# Swapping side chains on a nanobody against Amet_4780

The surface in play on Amet_4780, a bacterial nucleoid-associated protein, combines a short strand, a glycine-rich turn and neighbouring helices. The helices mix exposed hydrophobic side chains with many acidic ones, and a nanobody lies across this patch. All structures and binding effects here are computational predictions, not measurements.

Target sequence: MAKKGFPGMGGAPNMNNMMKQVQKMQKDMEKTQAALEEKEVEASAGGGAITVKVSGKKEVISIEIKPEVVDPEDVEMLQDLIMAAVNEAMRGAEEMVSKEMGKVTGGMNIPGLF

Starting nanobody: QVQLQESGGGLVQAGGSLRLSCAASGSFSGDYEMGWYRQAPGKQREFVAISLGERLYPAGSVKGRFTISRDNAKNTVYLQMNSLEPEDTAVYYCNVDYRSINYWGQGTQVTVSA

The two are predicted to dock like this:
Amino acid sequence: MAKKGFPGMGGAPNMNNMMKQVQKMQKDMEKTQAALEEKEVEASAGGGAITVKVSGKKEVISIEIKPEVVDPEDVEMLQDLIMAAVNEAMRGAEEMVSKEMGKVTGGMNIPGLF
Amino acid sequence: QVQLQESGGGLVQAGGSLRLSCAASGSFSGDYEMGWYRQAPGKQREFVAISLGERLYPAGSVKGRFTISRDNAKNTVYLQMNSLEPEDTAVYYCNVDYRSINYWGQGTQVTVSA
């Protein structure tokens, strides 16, 4: 007689099937994460005077700085522009990863396993 | 969608003053940058002044002759230009950098006669 819709009722031994489902979801998440790590997110500050690219794993790939914002007598401006561009790029990378990972996990419900 | 409207340009004699204003329309959530840029005929667009939150940075090339200010309640940035010289002749552009998108106005002509 088949047990319907009630995992764990009377101690039924279906843990192997649940572990396969968890392993598949972990593999799908790993594939998605690996693909996202190769993607780039770009942000700018100062009307494009500073442009920063970061990866999906939140590593800075490049910083481009136009000479017009490099003033030895105003280093604080350069520092502020760089921080603004880096922080915006990091925020964008986090949003990209969160959105794409949400697609992998947001509709799955694995009862009782985690 | 952000739209920008510059005003205050015109013809002025050397040594004179002008005050530029730029109103940004749109809804902003969080911080955004506003700034002034200019482009003379045959030259690249150059930075004039930037507002990063509460911090205000004029370019070294306008050495205390220009003052940037900002009214966040009106989403408006101002450029007070004093001691104008013929070399300041250019189209002056307002910029907003919001969420890594740069918005540019259509520009206002400033002409400084000898």

Numbering runs sequentially along each chain, with no antibody scheme. At the outset, the binder's CDR2 loop covers the target helix bearing Met77, Asp80 and Leu81. CDR1 and the framework meet the target's Gly46–Gly47 turn, while CDR3 reaches its strand at Ala43 and Ser44. Every swap is in the binder, and each mutant is compared with the parent sequence, the best design so far.

## 1. p.Arg55Lys + p.Arg99Lys

Arg55 in CDR2 rests against target Asp80 and forms a salt bridge with it. Arg99 in CDR3 only grazes target Glu88 and Glu95. With both swaps, the complex is predicted to hold about as well as before.

Lys55 bridges to target Glu76 and Asp80, Lys99 brushes Glu88, and binder Ile50 loses its packing on target Leu81. Keeping both positive charges probably suits this acidic surface. Neither swap is kept.

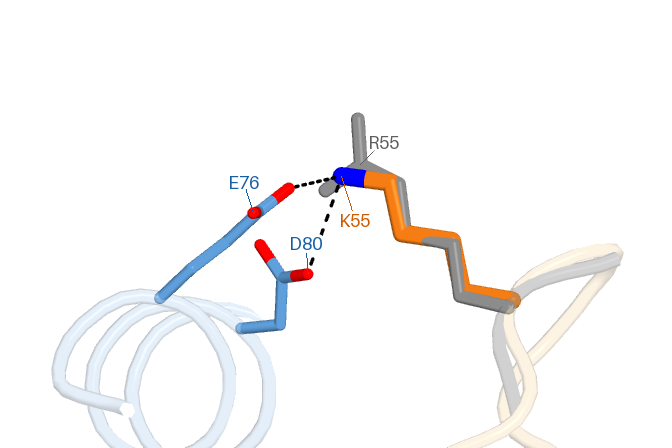
Position 55 with p.Arg55Lys, the old side chain in gray, the new one in orange, and target Glu76 and Asp80 in blue. Dashes in these pictures mark polar contacts in a single prediction; the text follows the consensus of the predictions, so the two can differ.

## 2. p.Asn102Leu

Asn102 in CDR3 hydrogen-bonds to target Ser44 and sits against Gly47. The mutant comes out on par with the parent sequence in predicted binding.

Leucine keeps the Gly47 contact but cannot make the hydrogen bond, which suggests that bond is dispensable. The parent sequence stays.

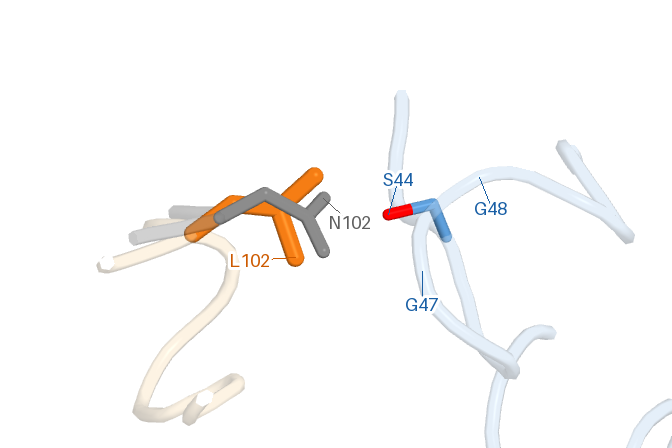
The p.Asn102Leu swap beside target Ser44, Gly47 and Gly48.

## 3. p.Ile50Phe + p.Leu52Pro + p.Ser100Pro

In CDR2, Ile50 touches target Gly46 and Leu81, and Leu52 touches Asp80 and Leu81. Ser100 in CDR3 meets target Ala43. The model says these swaps greatly weaken the interface.

No reliable binding pose emerges. Prolines may distort the two loops, or phenylalanine may crowd the turn, but the effects cannot be separated. All are dropped.

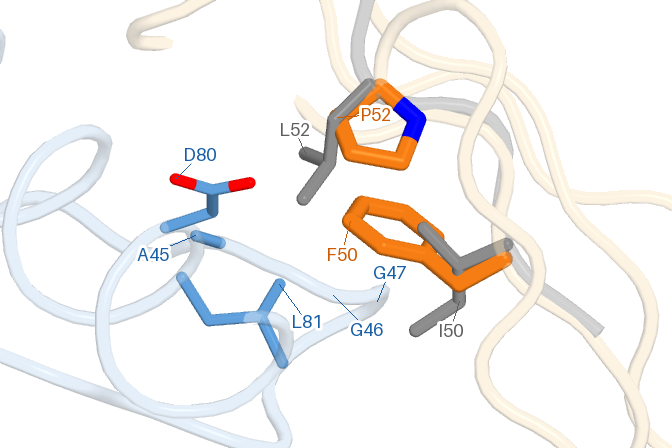
The p.Ile50Phe and p.Leu52Pro swaps, overlaid on the parent's pose near target Gly46, Asp80 and Leu81.

## 4. p.Arg55Lys + p.Pro58Glu

Arg55 pairs with target Asp80, while Pro58, also in CDR2, has no lasting target contact. Once these swaps are introduced, the nanobody becomes a tighter binder in the prediction.

As in mutant 1, Lys55 bridges to target Glu76 and Asp80, and binder Ile50 eases off target Leu81. Glu58 makes no steady contact, so the contacts do not explain why this pair fares better. Both swaps enter the parent sequence.

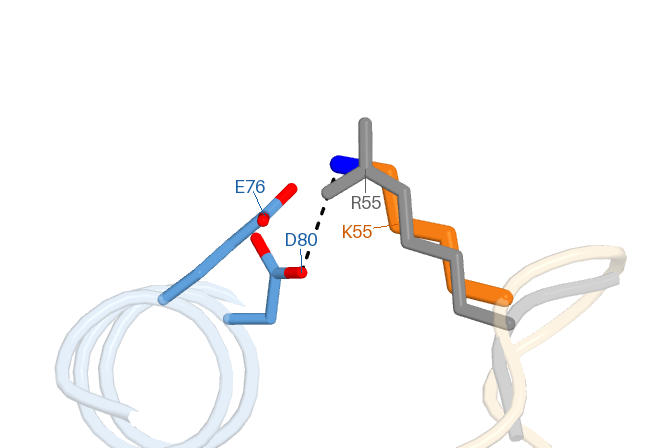
The p.Arg55Lys swap beside target Glu76 and Asp80.

## 5. p.Lys55Tyr + p.Ser100Leu

Lys55 holds its salt bridges, and Ser100 now lies against target Glu88 and hydrogen-bonds to it. These swaps probably leave the nanobody binding much less tightly, by the model's estimate.

The mutant cannot be placed with confidence. Both swaps put greasier side chains beside carboxylates, a plausible mismatch at either site. Neither is kept.

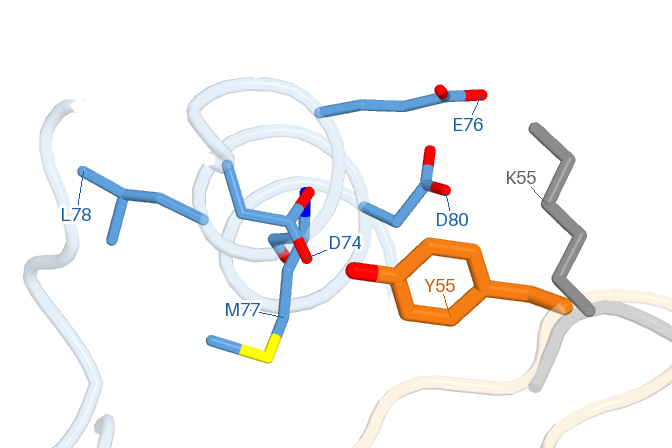
The p.Lys55Tyr swap, overlaid on the parent's pose near target Glu76 and Asp80.

## 6. p.Lys55Arg + p.Tyr57Phe + p.Arg99Glu

Lys55 pairs with target Glu76 and Asp80, and Arg99 skims Glu88. Tyr57 in CDR2 covers target Asp74, Glu76, Met77 and Asp80, hydrogen-bonding to the last. This mutant is expected to bind far less avidly than the parent sequence.

Its pose is uncertain. Arg55 was already present at the start, so suspicion falls on the hydroxyl lost at 57 and the negative charge placed near target Glu88. The set is discarded.

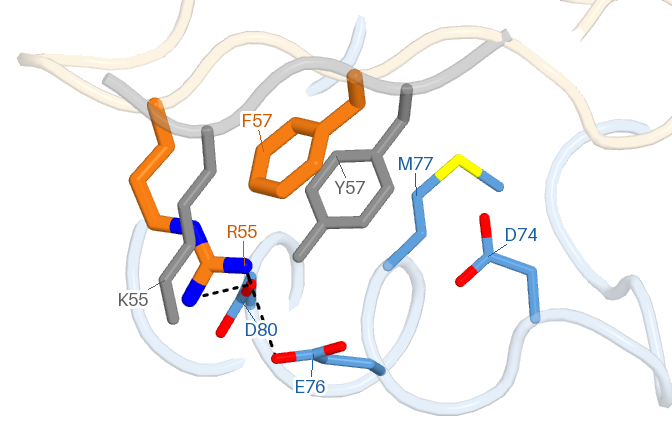
The p.Tyr57Phe and p.Lys55Arg swaps near target Asp74, Glu76, Met77 and Asp80.

## 7. p.Glu33Phe + p.Leu52Thr + p.Tyr57Lys

Glu33 in CDR1 rests on target Ala45 and hydrogen-bonds to the Gly46 backbone. Leu52 and Tyr57 cover the target helix around Asp80. Owing to these swaps, the modelled complex weakens sharply.

No convincing pose is found. A hydrogen-bonding group, a hydrophobic side chain and a ring all go at once, and any could matter. The parent sequence stands.

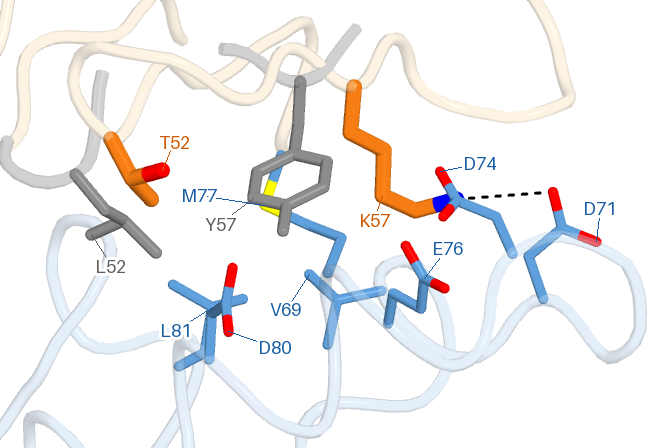
The p.Tyr57Lys and p.Leu52Thr swaps near target Met77, Asp80 and Leu81.

## 8. p.Ile50Phe + p.Tyr57Ser

Ile50 now only brushes target Gly46 and Leu81, while Tyr57 spreads over Met77 and its acidic neighbours. The computed verdict is a far looser binder than the parent sequence.

The model settles on no trustworthy pose. Serine is probably too short to replace the ring, and phenylalanine may be too bulky at 50. Both are dropped.

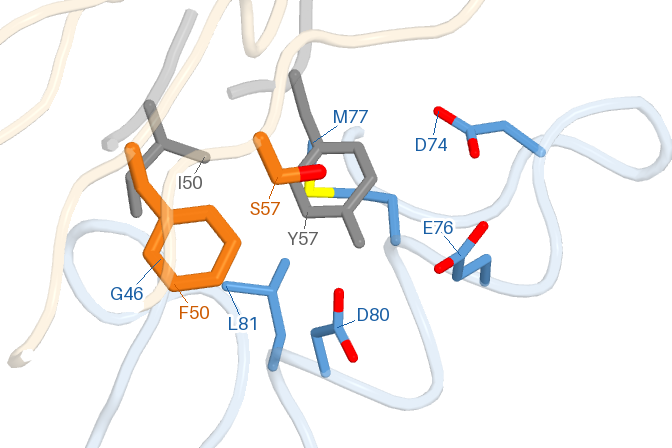
The p.Tyr57Ser and p.Ile50Phe swaps near target Gly46, Met77, Asp80 and Leu81.

## 9. p.Ser100Arg

Ser100 touches and hydrogen-bonds to target Glu88. The model says p.Ser100Arg strengthens the interface.

Arg100 lies along target Ala43, Glu88 and Gly92 and forms salt bridges with Glu88 and Glu95. Its long, positively charged side chain seems to supply both packing and a partner for acids on successive turns of the helix. It joins the parent sequence.

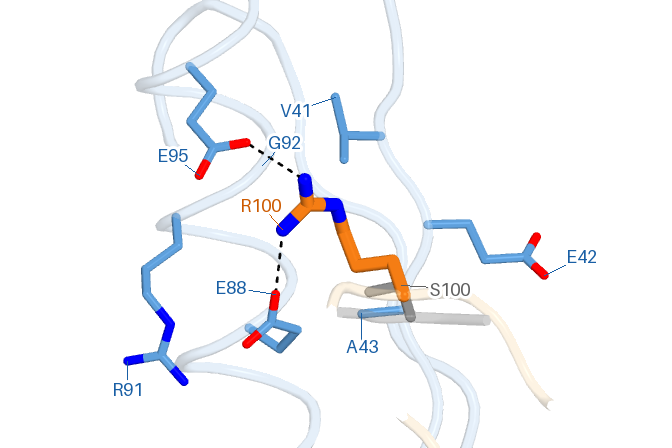
The p.Ser100Arg swap among target Ala43, Glu88, Gly92 and Glu95.

## 10. p.Asp31Tyr + p.Tyr57His + p.Asp97Tyr

Asp31 in CDR1 has no steady partner, Tyr57 covers target Asp74, Glu76, Met77 and Asp80, and Asp97 in CDR3 hydrogen-bonds to target Ser44. Once these swaps are in, the nanobody is predicted to bind more tightly.

Tyr31 leans on target Arg91. His57 covers less but keeps the Met77 and Asp80 packing and the Asp80 hydrogen bond. Tyr97 rests on target Ser44 and bonds to its backbone. Elsewhere, binder Leu52 gains target Ala84, and binder Asn102 loses its Ser44 bond.

Added packing and the removal of two negative charges near an acidic target may both help, though no single swap can claim the credit. All three carry forward.

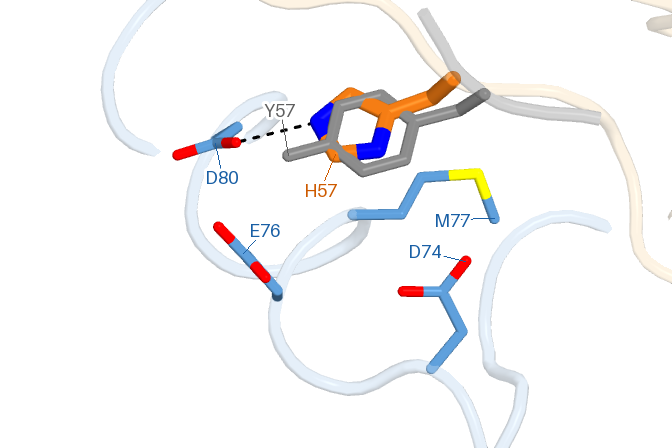
The p.Tyr57His swap beside target Asp74, Glu76, Met77 and Asp80.

## 11. p.Tyr31Ala + p.His57Arg

Tyr31 lies against target Arg91, and His57 engages Met77 and Asp80. These swaps probably leave the nanobody binding less tightly, according to the model.

Ala31 loses steady contact. Arg57 still touches target Met77 and bridges to Glu76 and Asp80, but binder Phe47, Ile50 and Leu52 lose target Val69, Leu81 and Ala84, respectively. The salt bridges apparently do not repay the lost packing, and both swaps are dropped.

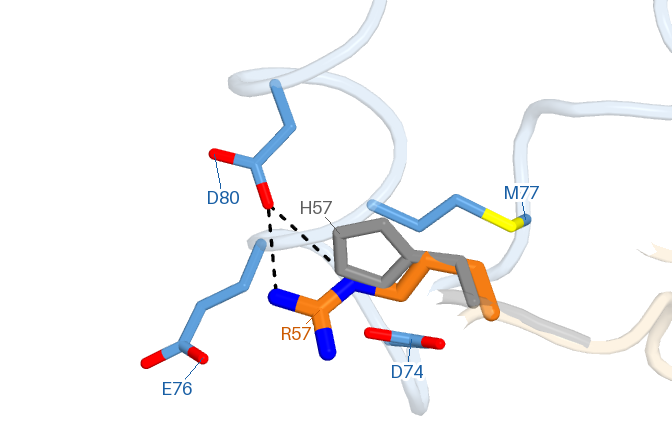
The p.His57Arg swap near target Glu76, Met77 and Asp80.

## 12. p.Glu33Trp

Glu33 sits on target Ala45 and bonds to the Gly46 backbone. The nanobody with p.Glu33Trp is expected to bind much less avidly than the parent sequence.

Trp33 touches target Ala45 and Ala84, and binder Phe47 picks up target Glu68. However, the Gly46 bond disappears, as does a salt bridge the parent now makes between binder Arg99 and target Glu95. A bulky ring seems a poor substitute for a carboxylate at this turn, so Glu33 stays.

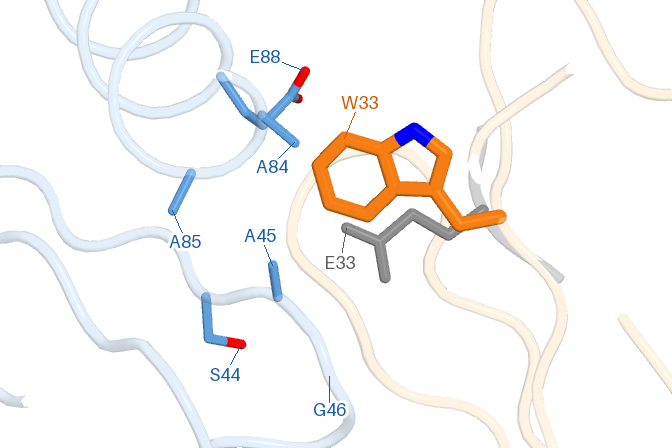
The p.Glu33Trp swap near target Ala45, Gly46 and Ala84.

## 13. p.Glu33Phe + p.Ile50Trp + p.Leu52Lys

Glu33 holds the target turn, Ile50 touches target Leu81, and Leu52 spans Asp80, Leu81 and Ala84. With these swaps, the predicted complex weakens greatly.

There is no dependable pose to inspect. Two new rings may crowd the turn, while lysine brings charge to a partly hydrophobic patch. None is kept.

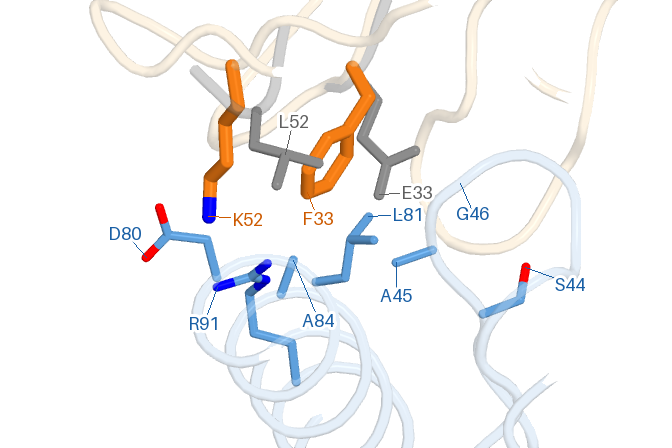
The p.Glu33Phe and p.Leu52Lys swaps, overlaid on the parent's pose near target Gly46, Leu81 and Ala84.

## 14. p.Tyr97Phe + p.Arg100Val

Tyr97 bonds to the target's Ser44 backbone, and Arg100 bridges to its Glu88 and Glu95. The prediction is a much looser binder than the parent sequence.

Phe97 contacts target Ala43, Ser44 and Glu88 without a hydrogen bond, although binder Asn102 regains its own to Ser44. Val100 merely skims target Glu42, Ala43 and Glu88. Given mutant 9, losing arginine likely explains part of the drop. Both swaps are discarded.

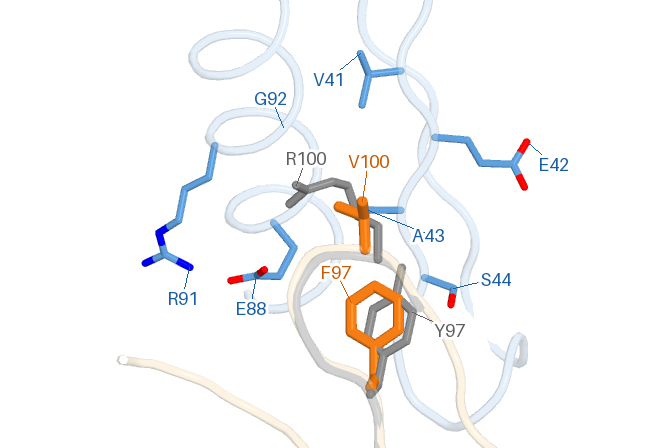
The p.Arg100Val and p.Tyr97Phe swaps near target Ala43, Ser44 and Glu88.

## 15. p.Glu33Tyr

Glu33 contacts target Ala45 and the Gly46 backbone. The model says p.Glu33Tyr weakens the interface.

Tyr33 rests on target Ala84 and gives up both original contacts. The penalty is milder than with tryptophan, but again points to the value of the backbone hydrogen bond. Glu33 remains.

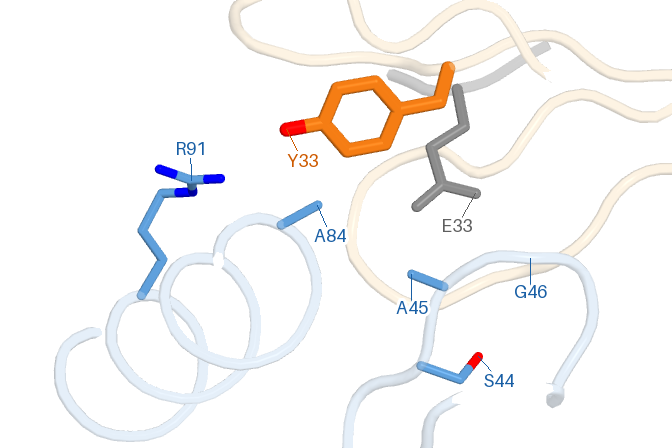
The p.Glu33Tyr swap near target Ala45, Gly46 and Ala84.

## 16. p.Tyr31Pro

Tyr31 leans on target Arg91. Once p.Tyr31Pro is introduced, predicted binding is neither clearly tighter nor weaker.

Proline also touches Arg91, so this contact does not seem to need an aromatic ring. The parent sequence keeps tyrosine.

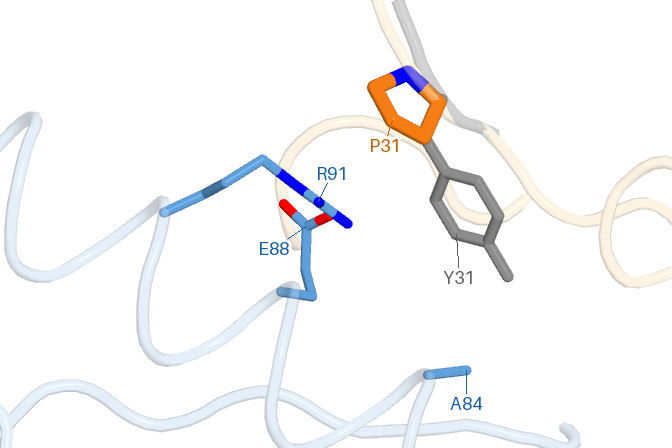
The p.Tyr31Pro swap near target Ala84, Glu88 and Arg91.

## 17. p.Ile50Gln

Ile50 sits against target Leu81. The swap probably leaves the nanobody binding less tightly, going by the computation.

Gln50 touches target Gly46 instead of Leu81. A polar amide likely suits this hydrophobic spot less well, and Ile50 stays.

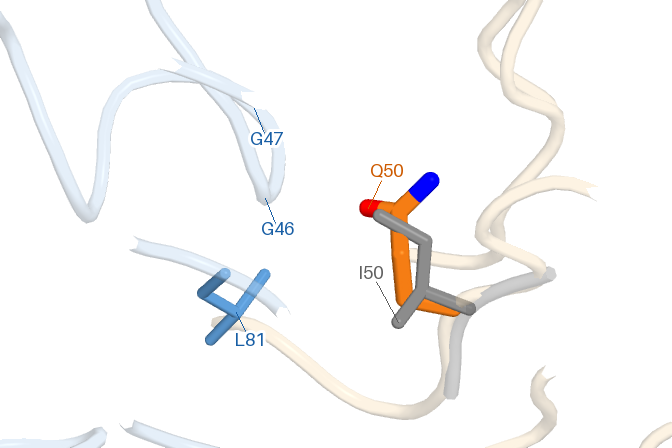
The p.Ile50Gln swap near target Gly46, Gly47 and Leu81.

## 18. p.Leu52Tyr + p.Tyr97Leu

Leu52 covers target Asp80, Leu81 and Ala84, while Tyr97 packs against and bonds to Ser44. This mutant is expected to bind far less avidly than the parent sequence.

Tyr52 keeps target Asp80 and Ala84 but loses Leu81, and binder His57 no longer packs against Asp80. Leu97 touches target Ala45, with no bond to Ser44. Either site could be responsible, and neither swap is kept.

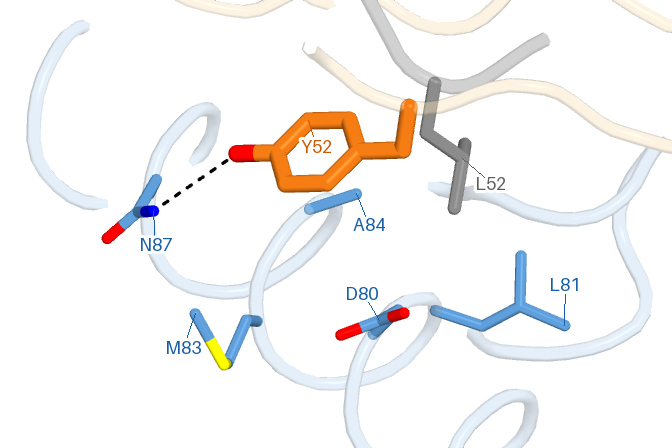
The p.Leu52Tyr swap near target Asp80, Leu81 and Ala84.

## What this target wants

The best design is mutant 10, which carries p.Asp31Tyr + p.Arg55Lys + p.Tyr57His + p.Pro58Glu + p.Asp97Tyr + p.Ser100Arg. It is predicted to bind far better than the starting nanobody, with a confidently modelled interface.

Final sequence: QVQLQESGGGLVQAGGSLRLSCAASGSFSGYYEMGWYRQAPGKQREFVAISLGEKLHEAGSVKGRFTISRDNAKNTVYLQMNSLEPEDTAVYYCNVYYRRINYWGQGTQVTVSA

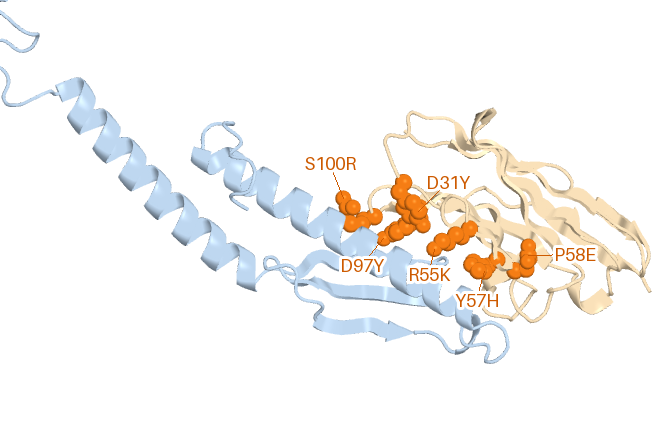
The final complex, with the target in pale blue, the binder in pale orange, and side chains that differ from the start as orange spheres.

The predictions favor a hydrophobic centre, with binder Ile50 and Leu52 on target Leu81 and framework Phe47 on target Val69 and Met77. At binder position 57, they favor a ring that covers target Met77 and hydrogen-bonds to Asp80, as histidine and tyrosine do.

Along the target's strand and turn, the favored design bonds to the backbone: binder Glu33 to Gly46, Tyr37 to Gly47 and Tyr97 to Ser44. Around the rim, positive charges meet target acids, with binder Lys55 on Asp80, Lys63 on Asp74, Arg99 on Glu95 and Arg100 on Glu88 and Glu95. Arg100 is the only gain traced to a single swap. Binder positions 31 and 102 look more forgiving.

The predictions argue against aromatic rings at binder position 33 and glutamine at 50. Less certainly, since these changes came in combinations, they also disfavor bulky rings at 50, replacing Leu52, losing the hydrogen bond at 97, and hydrophobic side chains at 55 or 100.